User: The target is an SRPBCC family protein from Actinomycetes: MPGQPPSVAASDKQVTEPVLEDGIEIDAPIDRVWALVKDVRRMPDWSPQVRSTRLRSGYLEIASGAQFTSLNSEAGLDWTTHGEIVRCTAERELAFRIEENWVIWSFLLERTESGGTRLTQRRETPDGISPLSKKLTETYLGGYEAFTASMRAGMRQTLENIKAEAERGGSI

The starting design is a 78-residue minibinder: MKRYSKEQLKKVKKIVVLIYQIMENQGKSPSEALEKLNKSNLTEEELRKILKEIFVNYFFFDEKLAEKIIDNILKDVE

In silico complex, binder last:
Amino acid sequence: MPGQPPSVAASDKQVTEPVLEDGIEIDAPIDRVWALVKDVRRMPDWSPQVRSTRLRSGYLEIASGAQFTSLNSEAGLDWTTHGEIVRCTAERELAFRIEENWVIWSFLLERTESGGTRLTQRRETPDGISPLSKKLTETYLGGYEAFTASMRAGMRQTLENIKAEAERGGSI
Amino acid sequence: MKRYSKEQLKKVKKIVVLIYQIMENQGKSPSEALEKLNKSNLTEEELRKILKEIFVNYFFFDEKLAEKIIDNILKDVE
Repeated sequence: MPGQPPSVAASDKQVTEPVLEDGIEIDAPIDRVWALVKDVRRMPDWSPQVRSTRLRSGYLEIASGAQFTSLNSEAGLDWTTHGEIVRCTAERELAFRIEENWVIWSFLLERTESGGTRLTQRRETPDGISPLSKKLTETYLGGYEAFTASMRAGMRQTLENIKAEAERGGSI
Repeated sequence: MKRYSKEQLKKVKKIVVLIYQIMENQGKSPSEALEKLNKSNLTEEELRKILKEIFVNYFFFDEKLAEKIIDNILKDVE
């Protein structure tokens, strides 16, 4: 139904956080970087708390709509996270939404002139953040702005980990 | 001198892991520092030193923010 103007903000009751974005240049061909970042089952390679990530029953391949579960462990405490791949375009973008906090993480890839890859990581909250995540950040962290610097540092670490792994097979 | 019981330290550990969870696993793993909370009868000064190491060095919070977070945690477990 065309003709409906978009409201100012998606909802008066949703709180969206600023989009966070960081990038890194990797001395590896784009198909190698894509093979690493497209496969959410490789999360244990970049995130030491992730013990495993598996596609949910009924999903056989990495594609838009595929759902996955991560088992996480830290200091003897275990928890699960659940996600869905929401965008998957070969050698261009992988994006997934985390059910627990409604965050969408994406990796965007571009070829460089030197034959390497520029990898961009983006964090966005188009649906806001979940009530649980909002409650926890308000209770202990004082709200979202309080951990933006921490989040940016963590994103940089993820990019550095992916770069290191991609370049382990040889630089361009 | 106030000391924290083993049960209070278990609660602190759970809260720290919850914070790590909402950070969406973007920080360094705090596992080595969290093992120090398995001791019993830590003083507040000792506990705050451990928590500051976690929040500043593993989670990348600035020191003033880390102190506010620590105050909130300690208030919650008392």

How does it sit?

Expert: Every structure and effect here is predicted, not measured. The binder's first helix lies across target L77 and W79 on one side and L136, Y140 and L141 on the other. In the following loop, binder E24 forms a salt bridge with target R123. Binder F60 and F61, in a later loop, rest around target S150, while the fourth helix meets target Y140.

User: Would you keep or drop Q21Y+Q26P? Binder Q21, in the first helix, touches target W79; loop residue Q26 hydrogen-bonds to target M155 and T158.

Expert: Either way; predicted binding hardly shifts, so the starting design stays. Tyrosine adds target T81 and E100, while proline loses those hydrogen bonds. Gain and loss may cancel.

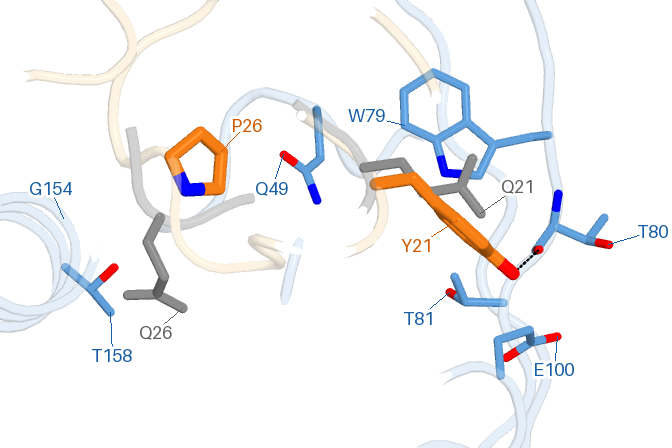
Q21Y+Q26P near target W79, E100 and T158, with old side chains gray, new ones orange and target residues blue. Dashes in these pictures mark polar contacts in a single prediction; some don't hold up in repeat predictions, and the text doesn't count them.

User: Does I22L make a better binder? This first-helix isoleucine touches target L136, T137 and L141.

Expert: No, it is predicted to be about the same and is not carried forward. Leucine meets target S133 and F147 instead, apparently an even trade.

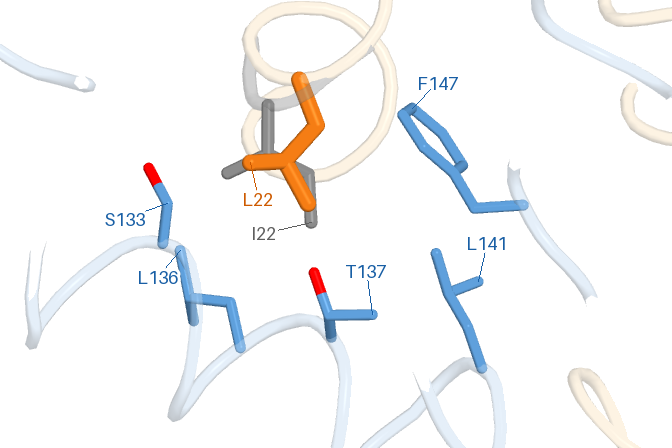
I22L among target S133, L136, L141 and F147.

User: Does K10Y+I22V+I69K raise, lower or preserve binding? Besides I22, it replaces first-helix K10, which has no steady partner, and fourth-helix I69, which touches target L141.

Expert: It raises predicted binding and becomes the best design so far. Tyrosine reaches target L77, valine retains I22's partners, and lysine lies along target Y140 and L141. Added nonpolar contact may help, but no single substitution can be credited.

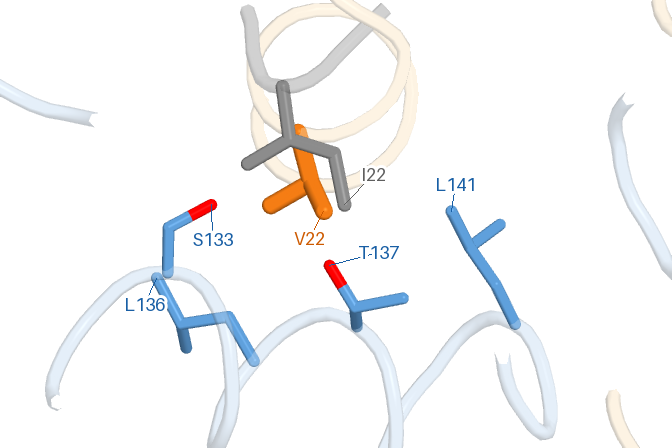
I22V beside target L136, T137 and L141.

User: Would you keep M23W? This first-helix methionine rests against target L141 and F147.

Expert: Drop it; predicted binding suffers greatly. No reliable bound arrangement emerges, perhaps because a rigid indole cannot fit where flexible methionine does.

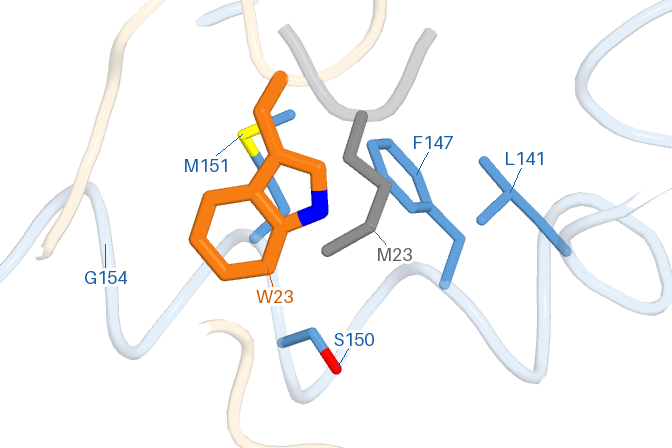
M23W near target L141 and F147.

User: Does Y20Q improve the binder? The tyrosine, also in the first helix, leans on target E74.

Expert: Yes, it is predicted to, making this the best design so far. Glutamine hydrogen-bonds to target E74 and touches Q49, suggesting that a slimmer, flexible donor suits this polar spot.

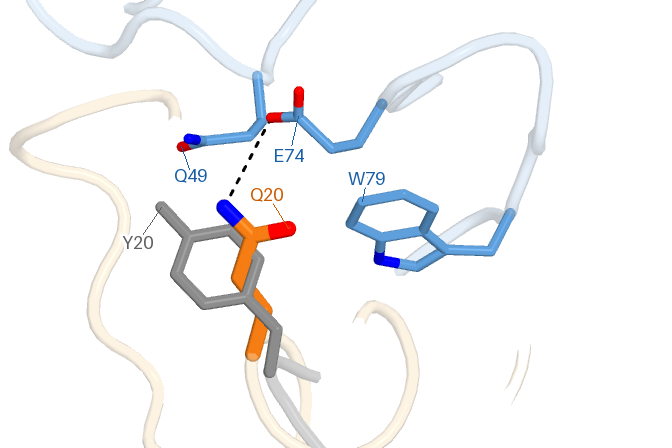
Y20Q beside target Q49 and E74.

User: Which way does K14E+L65R move binding? First-helix K14 touches target L77, and fourth-helix L65 grazes target A146.

Expert: It lowers predicted binding sharply, leaving the binder's placement uncertain. Glutamate may cover the target leucine less well than lysine's longer chain, but both substitutions alter charge, and either could be responsible.

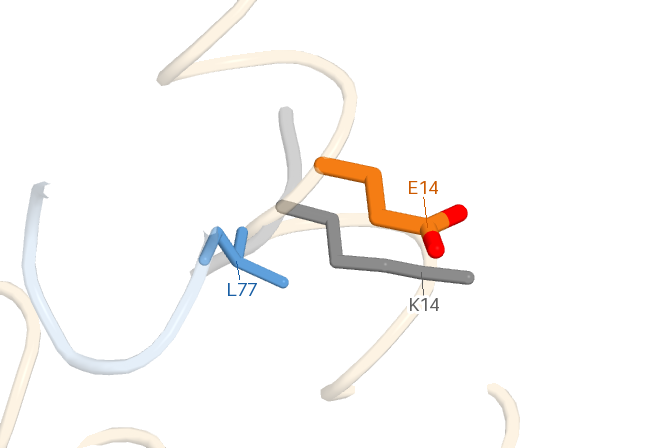
K14E beside target L77.

User: Keep or drop K14I+V22F? Binder K14 meets target L77, and V22 sits against target L136 and T137.

Expert: Drop it; modelled binding is far worse, with no dependable complex. Phenylalanine may overfill a site that accepts valine, isoleucine and leucine, although K14I could also contribute.

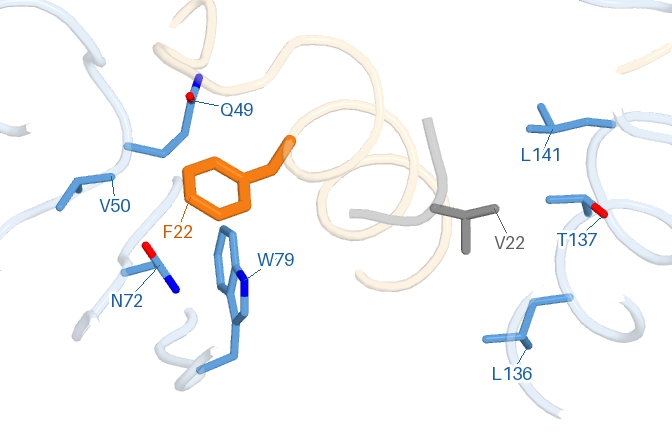
V22F laid onto the earlier design's pose, near target L136, T137 and L141.

User: Is Q21L+F60H+F61H a better binder? Binder Q21 touches target W79, F60 touches target S150 and A153, and F61 touches target L141 and S150.

Expert: No, a far worse one in the prediction, which cannot place it confidently. The more polar histidines may cover this largely nonpolar surface poorly, but their effect is inseparable from Q21L's.

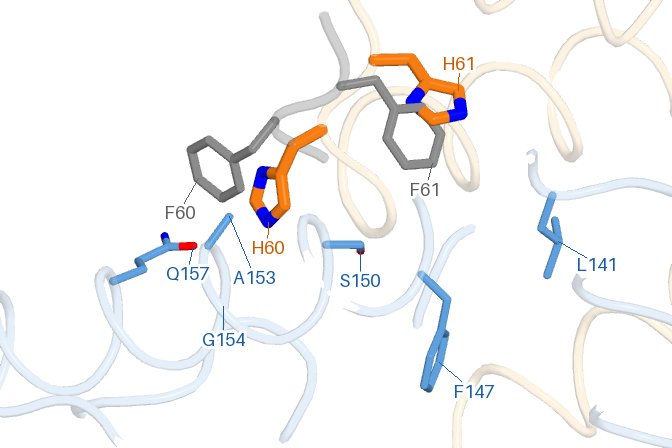
F60H+F61H near target L141, S150 and A153.

User: Does F60G alone raise, lower or preserve binding? Besides its packing, F60 hydrogen-bonds through its backbone to target S150.

Expert: It greatly lowers expected binding, and no convincing complex forms. Glycine could still offer that backbone bond, so lost ring packing or a floppier loop is the likelier cause.

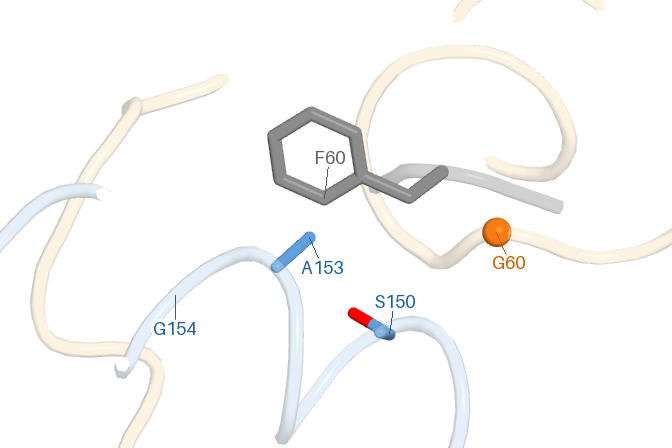
F60G beside target S150, A153 and G154.

User: Would you keep K28I+S29A, in the loop after the first helix? K28 brushes target P48, Q49 and Q157; S29 touches target P48 and hydrogen-bonds to E74.

Expert: Drop it; predicted binding suffers. Isoleucine gains target G154 and a backbone hydrogen bond to Q49, but alanine loses serine's bond, and binder E24 loses its salt bridge. These polar losses may outweigh the gains.

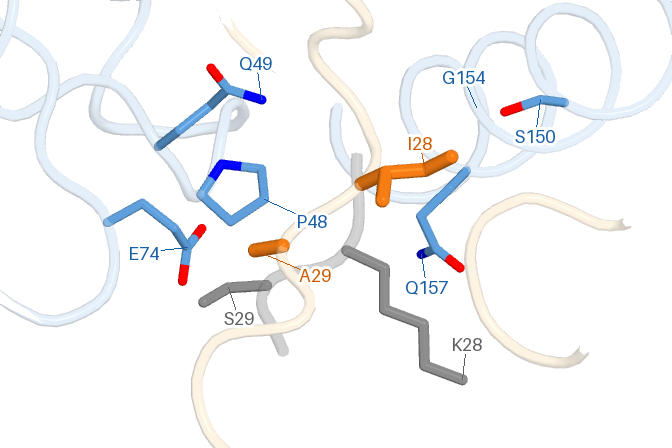
K28I+S29A near target P48, Q49, E74 and G154.

User: Does F60Y, changing the ring on target S150 and A153, make a better binder?

Expert: No, it is predicted to make a worse one. Tyrosine retains that packing and adds target A149, but the backbone bond to S150 disappears, as does binder G27's bond to target N161. The loops may be seated less well.

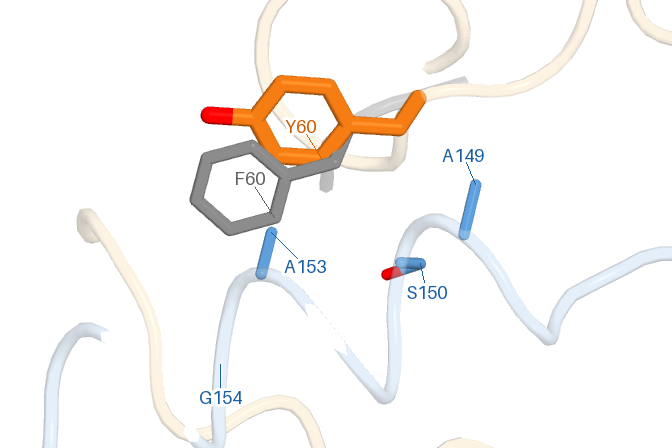
F60Y beside target A149, S150 and A153.

User: What does Q20Y+F60G do to binding? Binder Q20 hydrogen-bonds to target E74, and F60 covers target S150 and A153.

Expert: It lowers computed binding steeply, with no trustworthy placement. Both substitutions go against earlier preferences, and F60G alone could account for a loss this large.

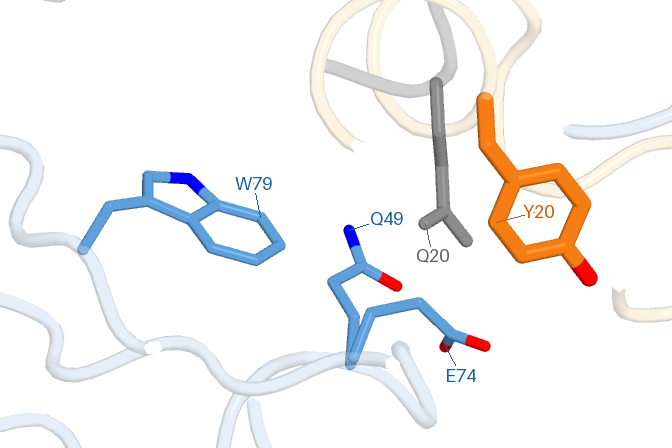
Q20Y near target Q49, E74 and W79.

User: Keep or drop Q26T+F60Y? Binder Q26 now hydrogen-bonds to target S47, while F60 still rests on target S150 and A153.

Expert: Keep it; predicted binding improves, giving the best design so far. Threonine only skims target G154 and Q157, while tyrosine keeps the backbone bond to target S150 and adds G154. Since F60Y alone fares worse, the shorter threonine may let the ring settle, though Q26T is untested by itself.

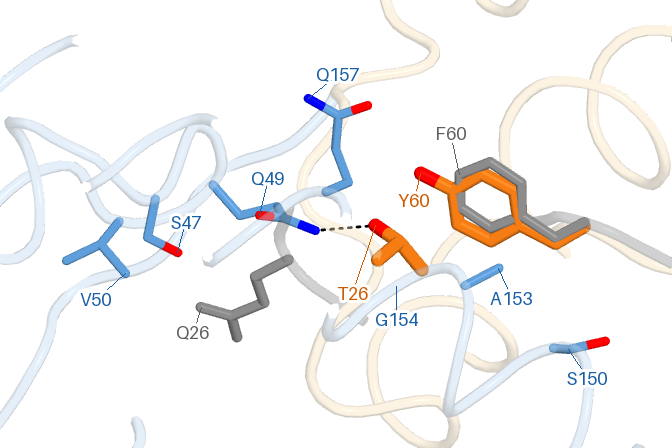
Q26T+F60Y near target S47, S150, G154 and Q157.

User: Does N25K+F59I improve the binder? Loop residue N25 touches target W105 and hydrogen-bonds to T158; third-helix F59 just reaches target S150.

Expert: No, it is modelled as far worse, without a credible bound position. Lysine may not fit asparagine's niche, or replacing F59 may disturb the binder's own fold.

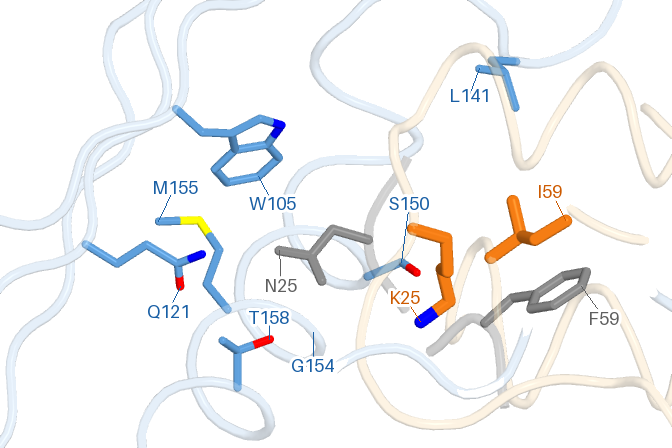
N25K+F59I near target W105, S150 and T158.

User: Does Q21Y+E24Q+K69I raise, lower or preserve binding? Binder Q21 touches target W79, and K69 touches target Y140 and L141. Binder E24 pairs with target R123, hydrogen-bonds to N101 and Y144, and contacts W105.

Expert: It lowers predicted binding greatly. Tyrosine shifts to target T81 and E100, and isoleucine keeps lysine's partners. Glutamine hydrogen-bonds to target W105 but loses glutamate's polar network. The missing charge is a plausible cause, though this variant does not isolate it.

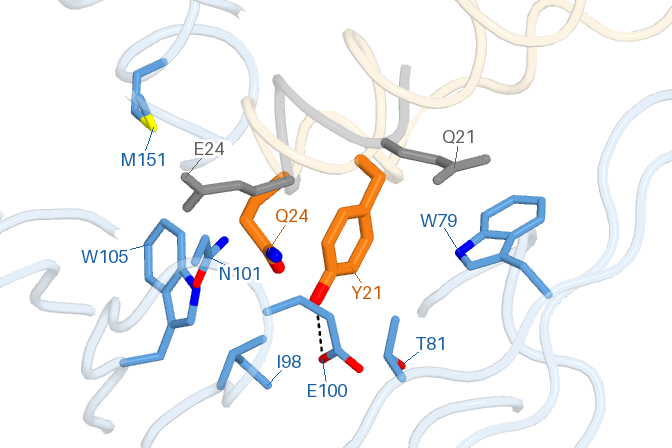
Q21Y+E24Q near target W79, E100, N101 and W105.

User: Would you keep E24G alone, replacing that same partner of target R123, N101 and Y144?

Expert: Drop it; predicted binding suffers badly. Glycine makes only glancing contact with target Q49 and W105, and binder N25 loses target W105 and T158. The glutamate probably anchors this stretch of loop.

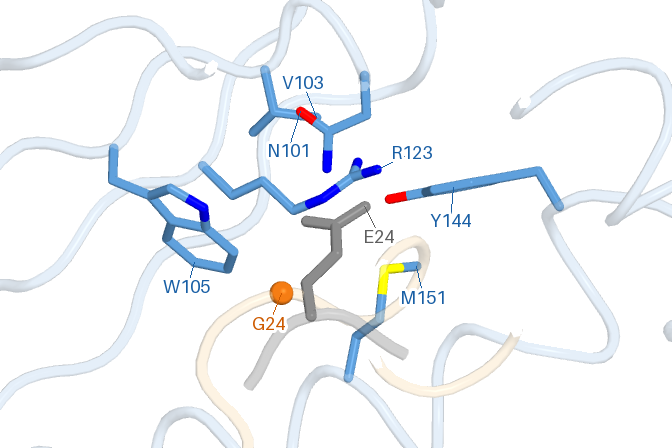
E24G near target N101, W105, R123 and Y144.

User: Which design is best overall?

Expert: The one carrying K10Y+Y20Q+I22V+Q26T+F60Y+I69K, which has a confidently modelled interface and is predicted to bind far better than the start: MKRYSKEQLYKVKKIVVLIQQVMENTGKSPSEALEKLNKSNLTEEELRKILKEIFVNYFYFDEKLAEKKIDNILKDVE

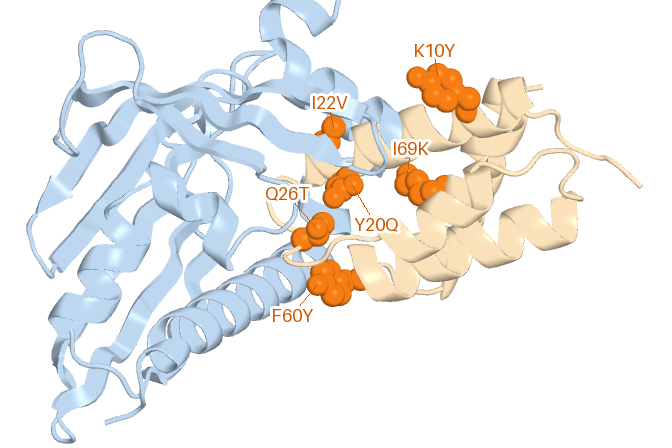
The whole final complex, with the target pale blue, the binder pale orange and side chains that differ from the start as orange spheres.

User: What does this target want from a binder?

Expert: The predictions favor a first helix that covers nonpolar surface without crowding it. That means a compact aliphatic residue at binder position 22 against target L136 and L141, and methionine rather than tryptophan at binder position 23. Binder Y10 and K14 meet target L77, and binder K69 meets target Y140, though none is tested alone.

They also favor specific polar partners: binder E24 for target R123, N101 and Y144, and binder Q20 for target E74. The hydrogen-bonding side chains of binder N25 and S29 look worth retaining, on evidence from paired substitutions.

Around target S150, they favor large aromatic rings at binder position 60 and probably 61, with Y60 preferred only alongside T26. The substitutions to avoid most clearly are glycine at binder positions 24 or 60 and tryptophan at 23; phenylalanine at 22 and a neutral amide at 24 are also suspect.